Substitutions in a nanobody designed against a Pseudonocardia winged helix-turn-helix protein

Target, a winged helix-turn-helix domain-containing protein from Pseudonocardia (possibly a single domain of it): MGESGEQRRALTELLAIVGTSKAGDRLPAERRLAEQLGVSRSAVRHALRELSRHELIATRRQAGSFVTAPGPAAVPGAVTSRA

Starting binder, a nanobody (VHH): QVQLQESGGGLVQAGGSLRLSCAGSGRTSGILLMAWFRQAPGKEREFVSSISVVFNIPVYRDSVKGRFTIARDNAANAVYLQMNSLKPEDTAVYYCAARVRGDFGYYWGQGTQVTVSS

Computed backbone of the complex, before any changes:
């Protein structure tokens, strides 16, 4: 199985976490995700970058990744407390 | 703001099929992911399935894998849930939901009742 298969599996599993998580939930660290998902760390890193690039998660340097899609500078009308 | 409208619910016998539809309107260009949740009486709302707009990758809860299929109509900002081999435990109100860029959490539809009789 090529590297694209691991990347797709990592992306699929991370999307499952995003779909079932609440806004602001912290994702496990990259190494832990790789262990839990049974894929390489580089596949996890790729998937996290893709999710972040498309604003399905936010990553803070040295604070980790969070299930959220905050806007750029401001988040007007931000959190819907309903879900 | 995004508005979601579900349709397709109803009464069906165990083993039967239903197809749910969800149409989005309003600020739909910012939708990142669409999902289905369900809530049975006396239980918490639970995730059923989702599909990401950019990746077009479906995700399912384990108990519906192989029986339910989620699909998105790229042109219509609509999502569908084909539910086959329905069981009484699938009885619930099904909610369409969307994550939108810049907002935390989900926007929710009104829900559609699915009742599976034995």
């Amino acid at each position: 199985m090529g590297e694209s298969g691991e990347q797709r599996r990592a992306l699929t599993e991370l999307l499952a976490i995003v779909g079932t998580s609440k806004a602001g939930d912290r994702l496990p660290a990259e190494r832990r995700l790789a262990e839990q998902l049974g894929v390489s760390r580089s596949a996890v890193r790729h998937a996290l970058r893709e999710l972040s690039r498309h604003e399905l998660i936010a990553t803070r340097r040295q604070a980790g990744s969070f299930v959220t899609a905050p806007g750029p500078a401001a988040v007007p009308g931000a959190v819907t407390s309903r879900a | 703001q995004v508005q979601l409208q579900e349709s397709g619910g109803g009464l069906v016998q165990a083993g039967g099929s239903l197809r749910l539809s969800c149409a989005g309107s309003g600020r739909t260009s910012g939708i990142l992911l669409m999902a289905w949740f369900r809530q049975a009486p006396g239980k918490e709302r639970e995730f059923v399935s989702s599909i990401s707009v950019v990746f077009n990758i479906p995700v399912y809860r384990d108990s519906v894998k192989g029986r339910f299929t989620i699909a998105r109509d790229n042109a219509a900002n609509a999502v569908y849930l084909q539910m086959n081999s329905l069981k009484p435990e699938d009885t619930a109100v099904y909610y369409c939901a969307a994550r939108v860029r810049g907002d935390f959490g989900y926007y929710w539809g009104q829900g559609t009742q699915v009742t599976v009789s034995s």

The site centred on a target helix running through Leu11, Leu15 and Gly19, a second helix carrying Glu50, Leu51 and His54, and the loops that follow them. The binder's CDR2 lay against both helices, with framework Phe47 on target Gly19 and Thr20. CDR1 met the loop at target Glu55 and Leu56, while CDR3 reached Glu55 and the stretch from Val18 to Ala23. Residues are numbered sequentially along each chain, not by an antibody scheme.

All structures and binding effects described here were computed, and none was measured in the laboratory. Each trial was made on, and compared with, the best design up to that point, called the parent.

Trial 1. S50M/F55I, both in CDR2, was predicted to be neutral. Binder Ser50 had only grazed target Leu15, whereas the longer Met50 packed against Leu15 and Gly19. Binder Phe55 had bridged the two helices, contacting target Leu11, Leu15, Glu50, Leu51 and His54, and the smaller Ile55 retained only Leu11 and His54. A gain at one position may have offset a loss at the other, although the binder also shifted on the target. The parent was kept.

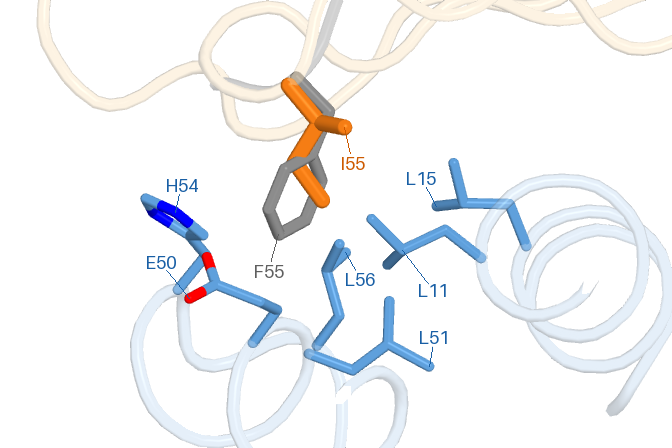
F55I near target Leu11, Leu15, Glu50, Leu51 and His54, with the old side chain in gray, the new one in orange and target residues in blue. Here and below, any dashes link polar atoms that lie close in one sampled model; the discussion ignores those that don't recur across predictions.

Trial 2. L33A/F104T was predicted to weaken binding and was not carried forward. In the parent, CDR1 Leu33 rested against target Leu56 and CDR3 Phe104 against target Ala23. The variant could not be placed reliably on the target, so its contacts were unknown. Both substitutions reduced hydrophobic surface, but their effects could not be separated.

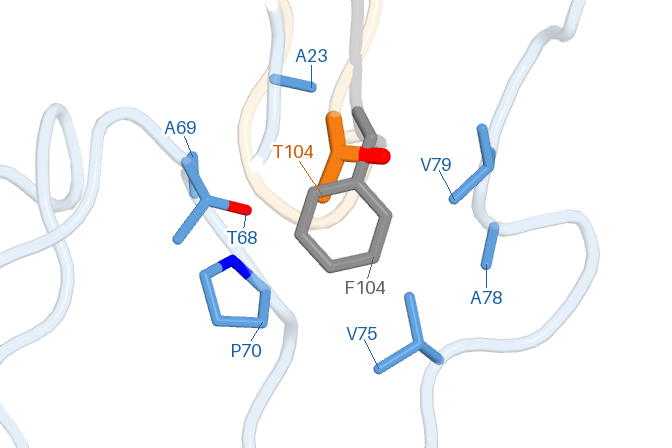
F104T near target Ala23, Thr68, Ala69 and Pro70, with the variant overlaid on the parent's pose.

Trial 3. With I57P/Y106Q, predicted affinity decreased, and the parent stayed. CDR2 Ile57 had packed along target Leu11, Thr12 and Leu15, and CDR3 Tyr106 had hydrogen-bonded to the backbone of target Gly19. No dependable model of the complex emerged. Proline constrains the backbone and glutamine has less reach than tyrosine, so either could have disturbed the hold on this helix.

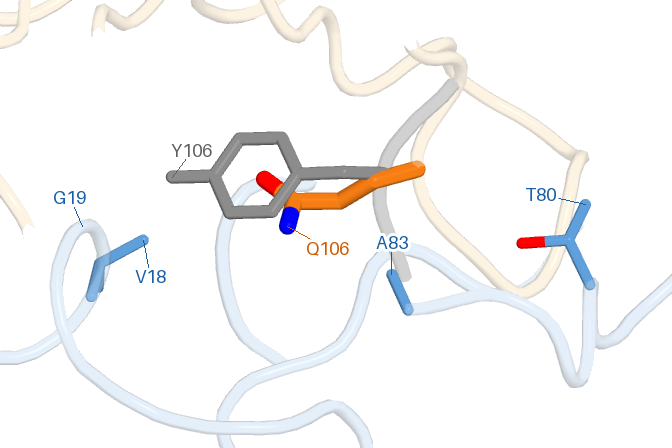
Y106Q near target Val18 and Gly19, with the variant overlaid on the parent's pose.

Trial 4. S50N/G102L was predicted to be deleterious. The original residues were small and made only glancing contact, CDR2 Ser50 with target Leu15 and CDR3 Gly102 with target Ala69 and Pro70. The variant's binding mode was uncertain. Asparagine may have been a poor neighbour for the nonpolar Leu15, or leucine may have restricted a loop that relied on glycine's flexibility. Neither was retained.

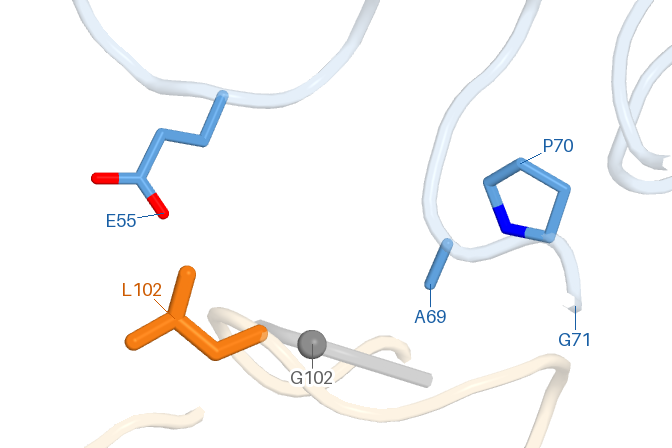
G102L near target Glu55, Ala69 and Pro70.

Trial 5. F104G/G105D, at adjacent CDR3 positions, was predicted to strengthen binding, and the variant became the parent. Binder Phe104 had packed against target Ala23, while Gly104 lay lightly along Ala23, Thr68, Ala69 and Pro70. Binder Gly105 had brushed Ala23, and Asp105 brushed both Ala23 and Pro70. Such faint contacts did not explain the gain. Removing the ring and moving the glycine may have let the loop follow the target surface more comfortably.

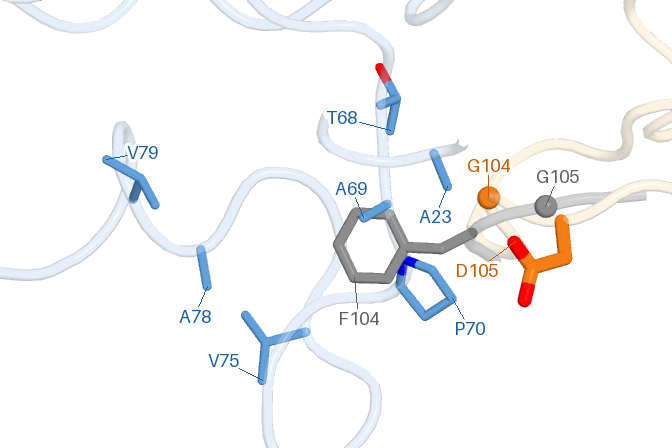
F104G/G105D near target Ala23, Thr68, Ala69 and Pro70.

Trial 6. Predicted affinity fell sharply with S52R/G102A, which was discarded. CDR2 Ser52 had sat against target Leu15, and CDR3 Gly102 had made marginal contact with target Pro70. The variant had no well-defined position on the target. A long, charged arginine would plausibly fit badly where a serine met a hydrophobic helix face, but the loss of glycine at 102 could also have contributed.

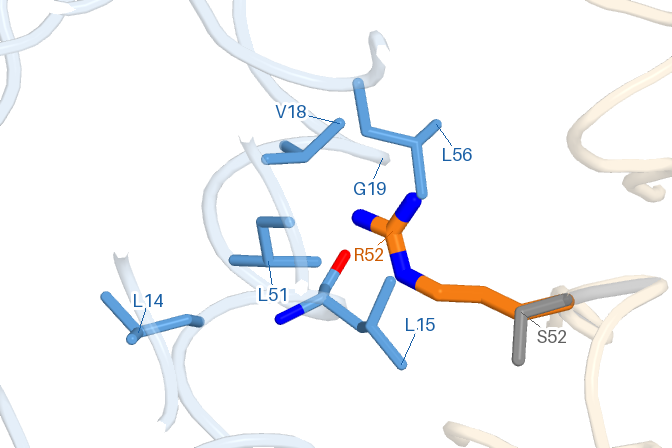
S52R near target Leu15, Val18, Leu51 and Leu56, with the variant overlaid on the parent's pose.

Trial 7. The single CDR3 substitution D103E was predicted to be neutral. Binder Asp103 had only skimmed target Pro70, and Glu103 made no consistent contact with the target. The charge was preserved and there was little interaction to lose, which probably explained the tolerance. Asp103 was kept.

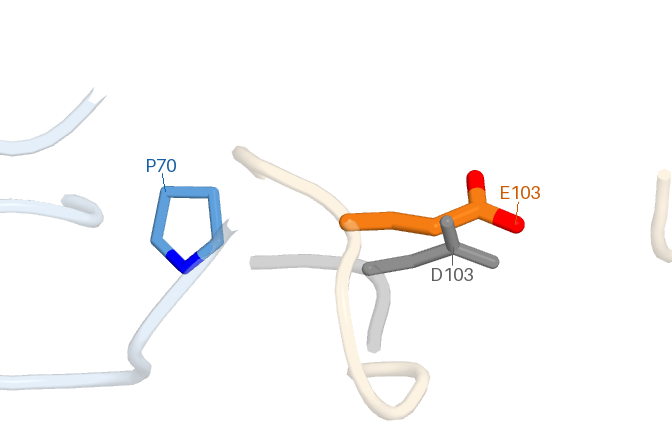
D103E near target Pro70.

Trial 8. L33W/V54Y was predicted to be strongly deleterious and left the parent in place. CDR1 Leu33 had contacted target Leu56, and CDR2 Val54 had contacted target His54. With large aromatic rings at both positions, no reliable complex was obtained. Crowding against this end of the second helix was a possible cause, though it could not be assigned to either ring.

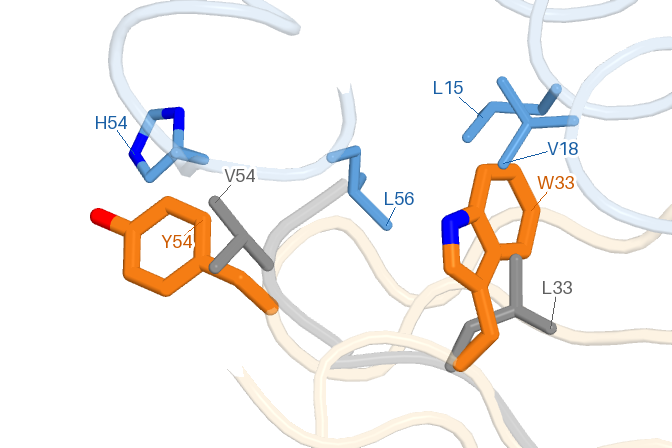
L33W/V54Y near target Leu15, Val18, His54 and Leu56, with the variant overlaid on the parent's pose.

Trial 9. G104A/D105N left predicted affinity essentially unchanged. The light CDR3 contacts of Gly104 gave way to packing of Ala104 against target Ala23 and Thr68. Binder Asn105 hydrogen-bonded to the backbone of target Pro72, whereas Asp105 had only brushed Ala23 and Pro70. The loop thus appeared to accept a methyl group and the loss of a charge together, but the added contacts brought no net predicted benefit. The variant was not adopted.

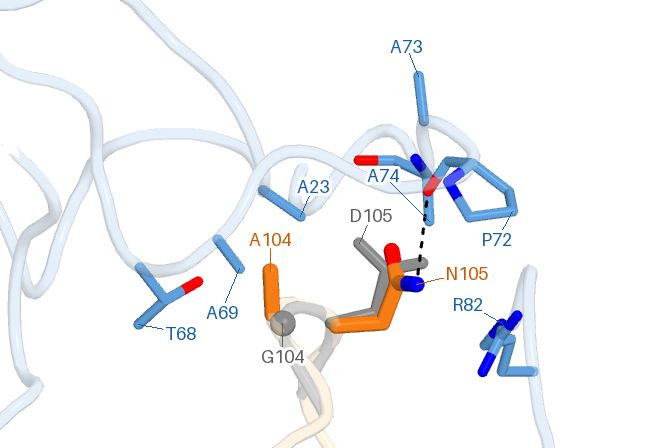
G104A/D105N near target Ala23, Thr68 and Pro72, with the parent binder overlaid on the variant's pose.

Trial 10. L32N/M34L, both in CDR1, was predicted to be beneficial and gave the next parent. Binder Leu32 had packed against target Glu55 and Leu56. Asn32 kept the Leu56 contact and added a hydrogen bond to the backbone of target His54, near the end of its helix, where exposed carbonyls often welcome an amide donor. Neither Met34 nor Leu34 made steady contact with the target. In CDR3, the backbone of Gly102 gained a hydrogen bond to target Glu55, and Gly104 formed a backbone-to-backbone bond with target Thr68. Asn32 offered the more direct explanation, but Leu34 might have helped by adjusting the binder's internal packing.

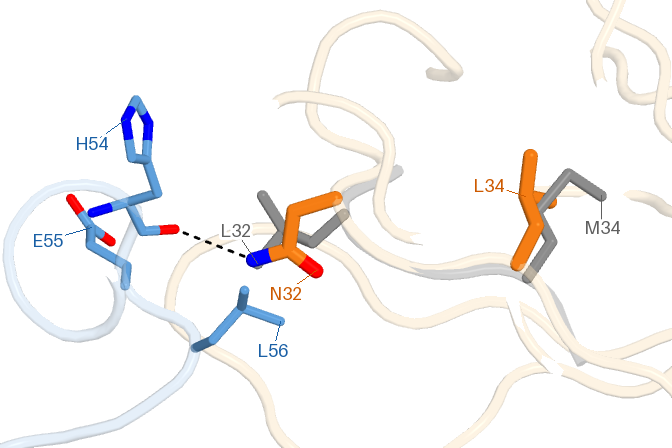
L32N/M34L near target His54, Glu55 and Leu56.

Trial 11. N32D/I57L was predicted to weaken binding greatly, and the parent was retained. Binder Asn32 had bonded to the backbone of target His54 and packed against Leu56, while binder Ile57 had covered target Arg8, Leu11, Thr12 and Leu15. The variant's placement was too uncertain to yield contacts. Aspartate cannot donate the amide's hydrogen bond and would bring negative charge near target Glu55, and leucine branches differently from isoleucine. Either seemingly conservative change could have been responsible.

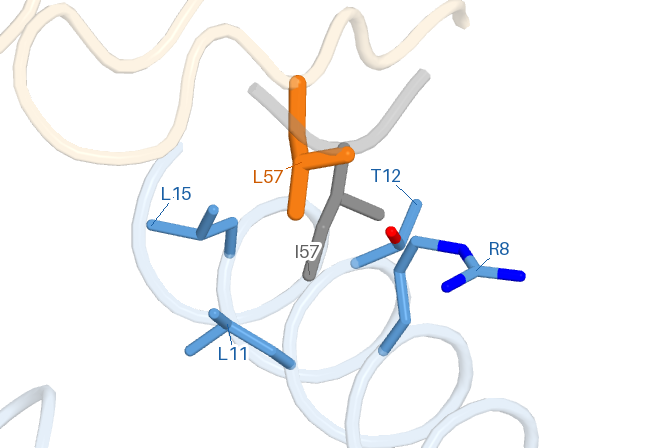
I57L near target Arg8, Leu11, Thr12 and Leu15.

Trial 12. Y106H alone produced a large decrease in predicted affinity and was rejected. CDR3 Tyr106 had hydrogen-bonded to the backbone of target Gly19, but His106 had no stable contact with the target. The binder shifted, bringing its Leu33 against target Leu56. It lost both the salt bridge from its Arg101 to target Glu55 and the backbone bond from its Gly104 to target Thr68. Histidine was probably too short to stand in for the tyrosine hydroxyl, a bond that seemed to help position the rest of CDR3.

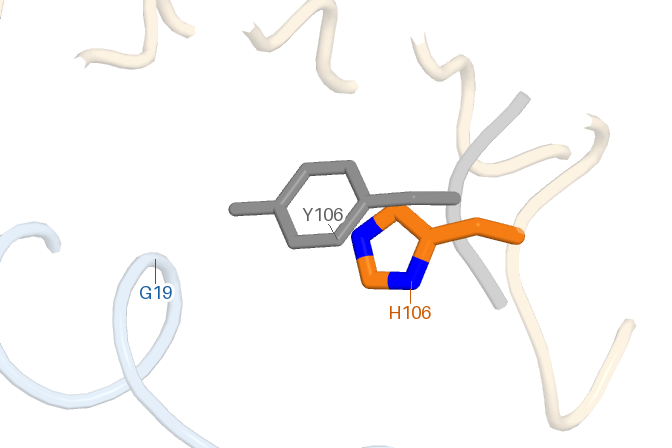
Y106H near target Gly19.

Trial 13. R99K, in CDR3, was predicted to strengthen binding and was carried forward as the new parent. Like Arg99, binder Lys99 hydrogen-bonded to the backbone of target Val18 and Ser21, where the first helix turns into a loop and a positive group suits the exposed carbonyls. The differences lay further along CDR3: Asp103 now packed against target Pro70, and Asp105 packed against target Ala23 and bonded to its backbone. The slimmer lysine may have preserved the anchor while letting the neighbouring loop settle closer.

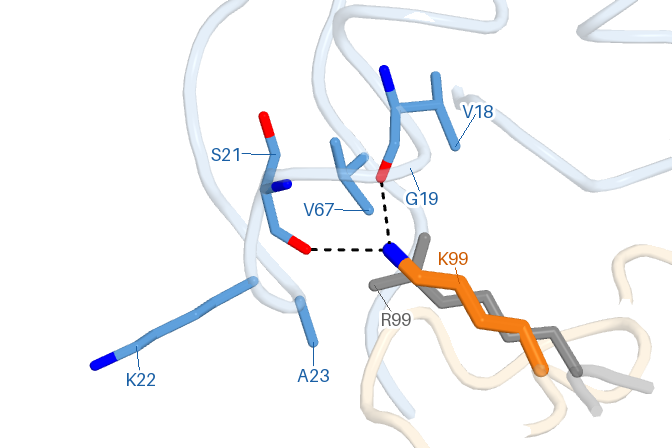
R99K near target Val18, Gly19, Ser21 and Ala23.

Trial 14. The CDR2 pair S52A/F55Y was predicted to be strongly deleterious. Binder Ala52 packed against target Leu15 just as Ser52 had. Binder Tyr55 kept the contacts of Phe55 with target Leu11, Glu50 and His54, and it added hydrogen bonds to the Glu50 backbone and the Glu50 and His54 side chains. However, it lost Leu15 and Leu51. Satisfying the hydroxyl may have drawn the ring away from these leucines at a cost the new bonds did not repay, although an effect of Ala52 could not be excluded. The parent stood.

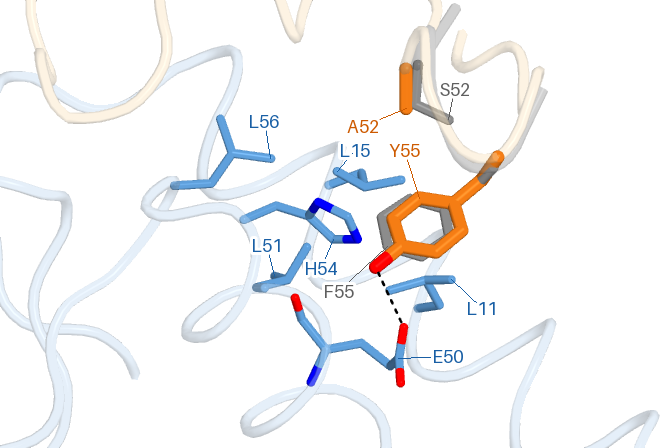
S52A/F55Y near target Leu11, Leu15, Glu50, Leu51 and His54.

Trial 15. D103E, made this time on the Lys99 parent, was predicted to be neutral. Here binder Asp103 had packed against target Pro70 and formed a salt bridge with target Arg82. Glu103 only grazed target Ala23, Thr68, Ala69 and Pro70, and the bond between binder Gly104 and target Thr68 disappeared. These losses did not show in the outcome, which suggested that this edge of the interface contributed little or could rearrange cheaply. Asp103 remained.

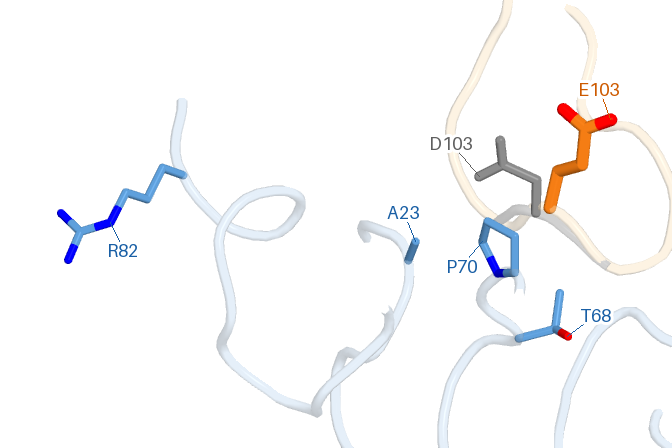
D103E near target Ala23, Thr68, Pro70 and Arg82.

Trial 16. With R101N/G102L in CDR3, predicted affinity decreased steeply, and the variant was set aside. Binder Asn101 packed against target Glu55 as Arg101 had, but without a complementary charge. Binder Gly102 had lightly touched target Glu55, Thr68, Ala69 and Pro70, whereas Leu102 packed against Glu55 alone, and binder Asp103 lost its packing against Pro70. Lost electrostatic attraction, a distorted loop or both could have accounted for the result.

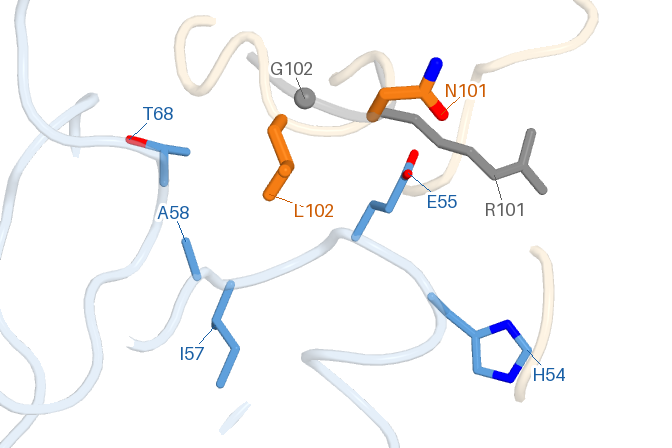
R101N/G102L near target His54, Glu55 and Thr68.

The best design overall was that of trial 13, carrying L32N/M34L/R99K/F104G/G105D. It was predicted to bind far better than the starting nanobody, and its interface was modelled with confidence.

Final binder: QVQLQESGGGLVQAGGSLRLSCAGSGRTSGINLLAWFRQAPGKEREFVSSISVVFNIPVYRDSVKGRFTIARDNAANAVYLQMNSLKPEDTAVYYCAAKVRGDGDYYWGQGTQVTVSS

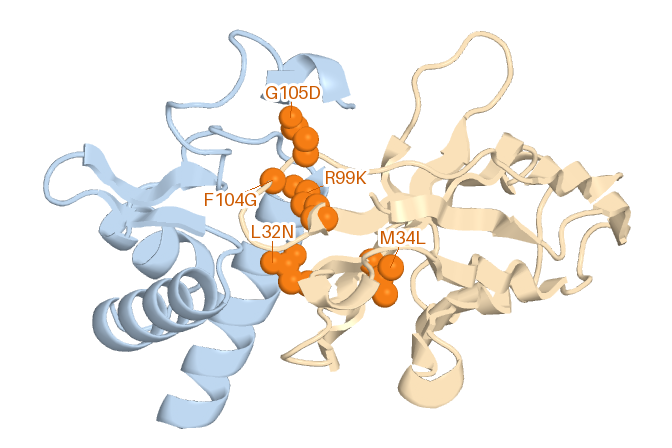
The whole final complex, with the target in pale blue, the binder in pale orange and the side chains that differ from the start as orange spheres.

Against this target, the predictions favored a hydrophobic CDR2 face on the helices. Binder Phe55 spanned target Leu11, Leu15 and Leu51, supported by Val54, Ile57, Val59, a small residue at 52 and framework Phe47. Around that patch, they favored side chains able to donate hydrogen bonds to exposed target backbone: Asn32 to His54, Lys99 to Val18 and Ser21, and Tyr106 to Gly19. Single substitutions gave the clearest evidence, preferring lysine to arginine at 99 and tyrosine strongly to histidine at 106. The favored CDR3 also kept Arg101 beside target Glu55, glycine at 102 and a very small residue at 104, while 103 and 105 tolerated conservative polar changes.

The predictions argued against shortening Tyr106. More tentatively, because these changes came only in pairs, they disfavored any side chain at 102, loss of charge at 101, aspartate at 32, arginine at 52, large rings at 33 and 54, proline or leucine at 57, and a hydroxyl on the ring at 55. Extra hydrogen bonds did not by themselves raise predicted affinity, and the favored design gained its own while keeping the hydrophobic contacts of CDR2.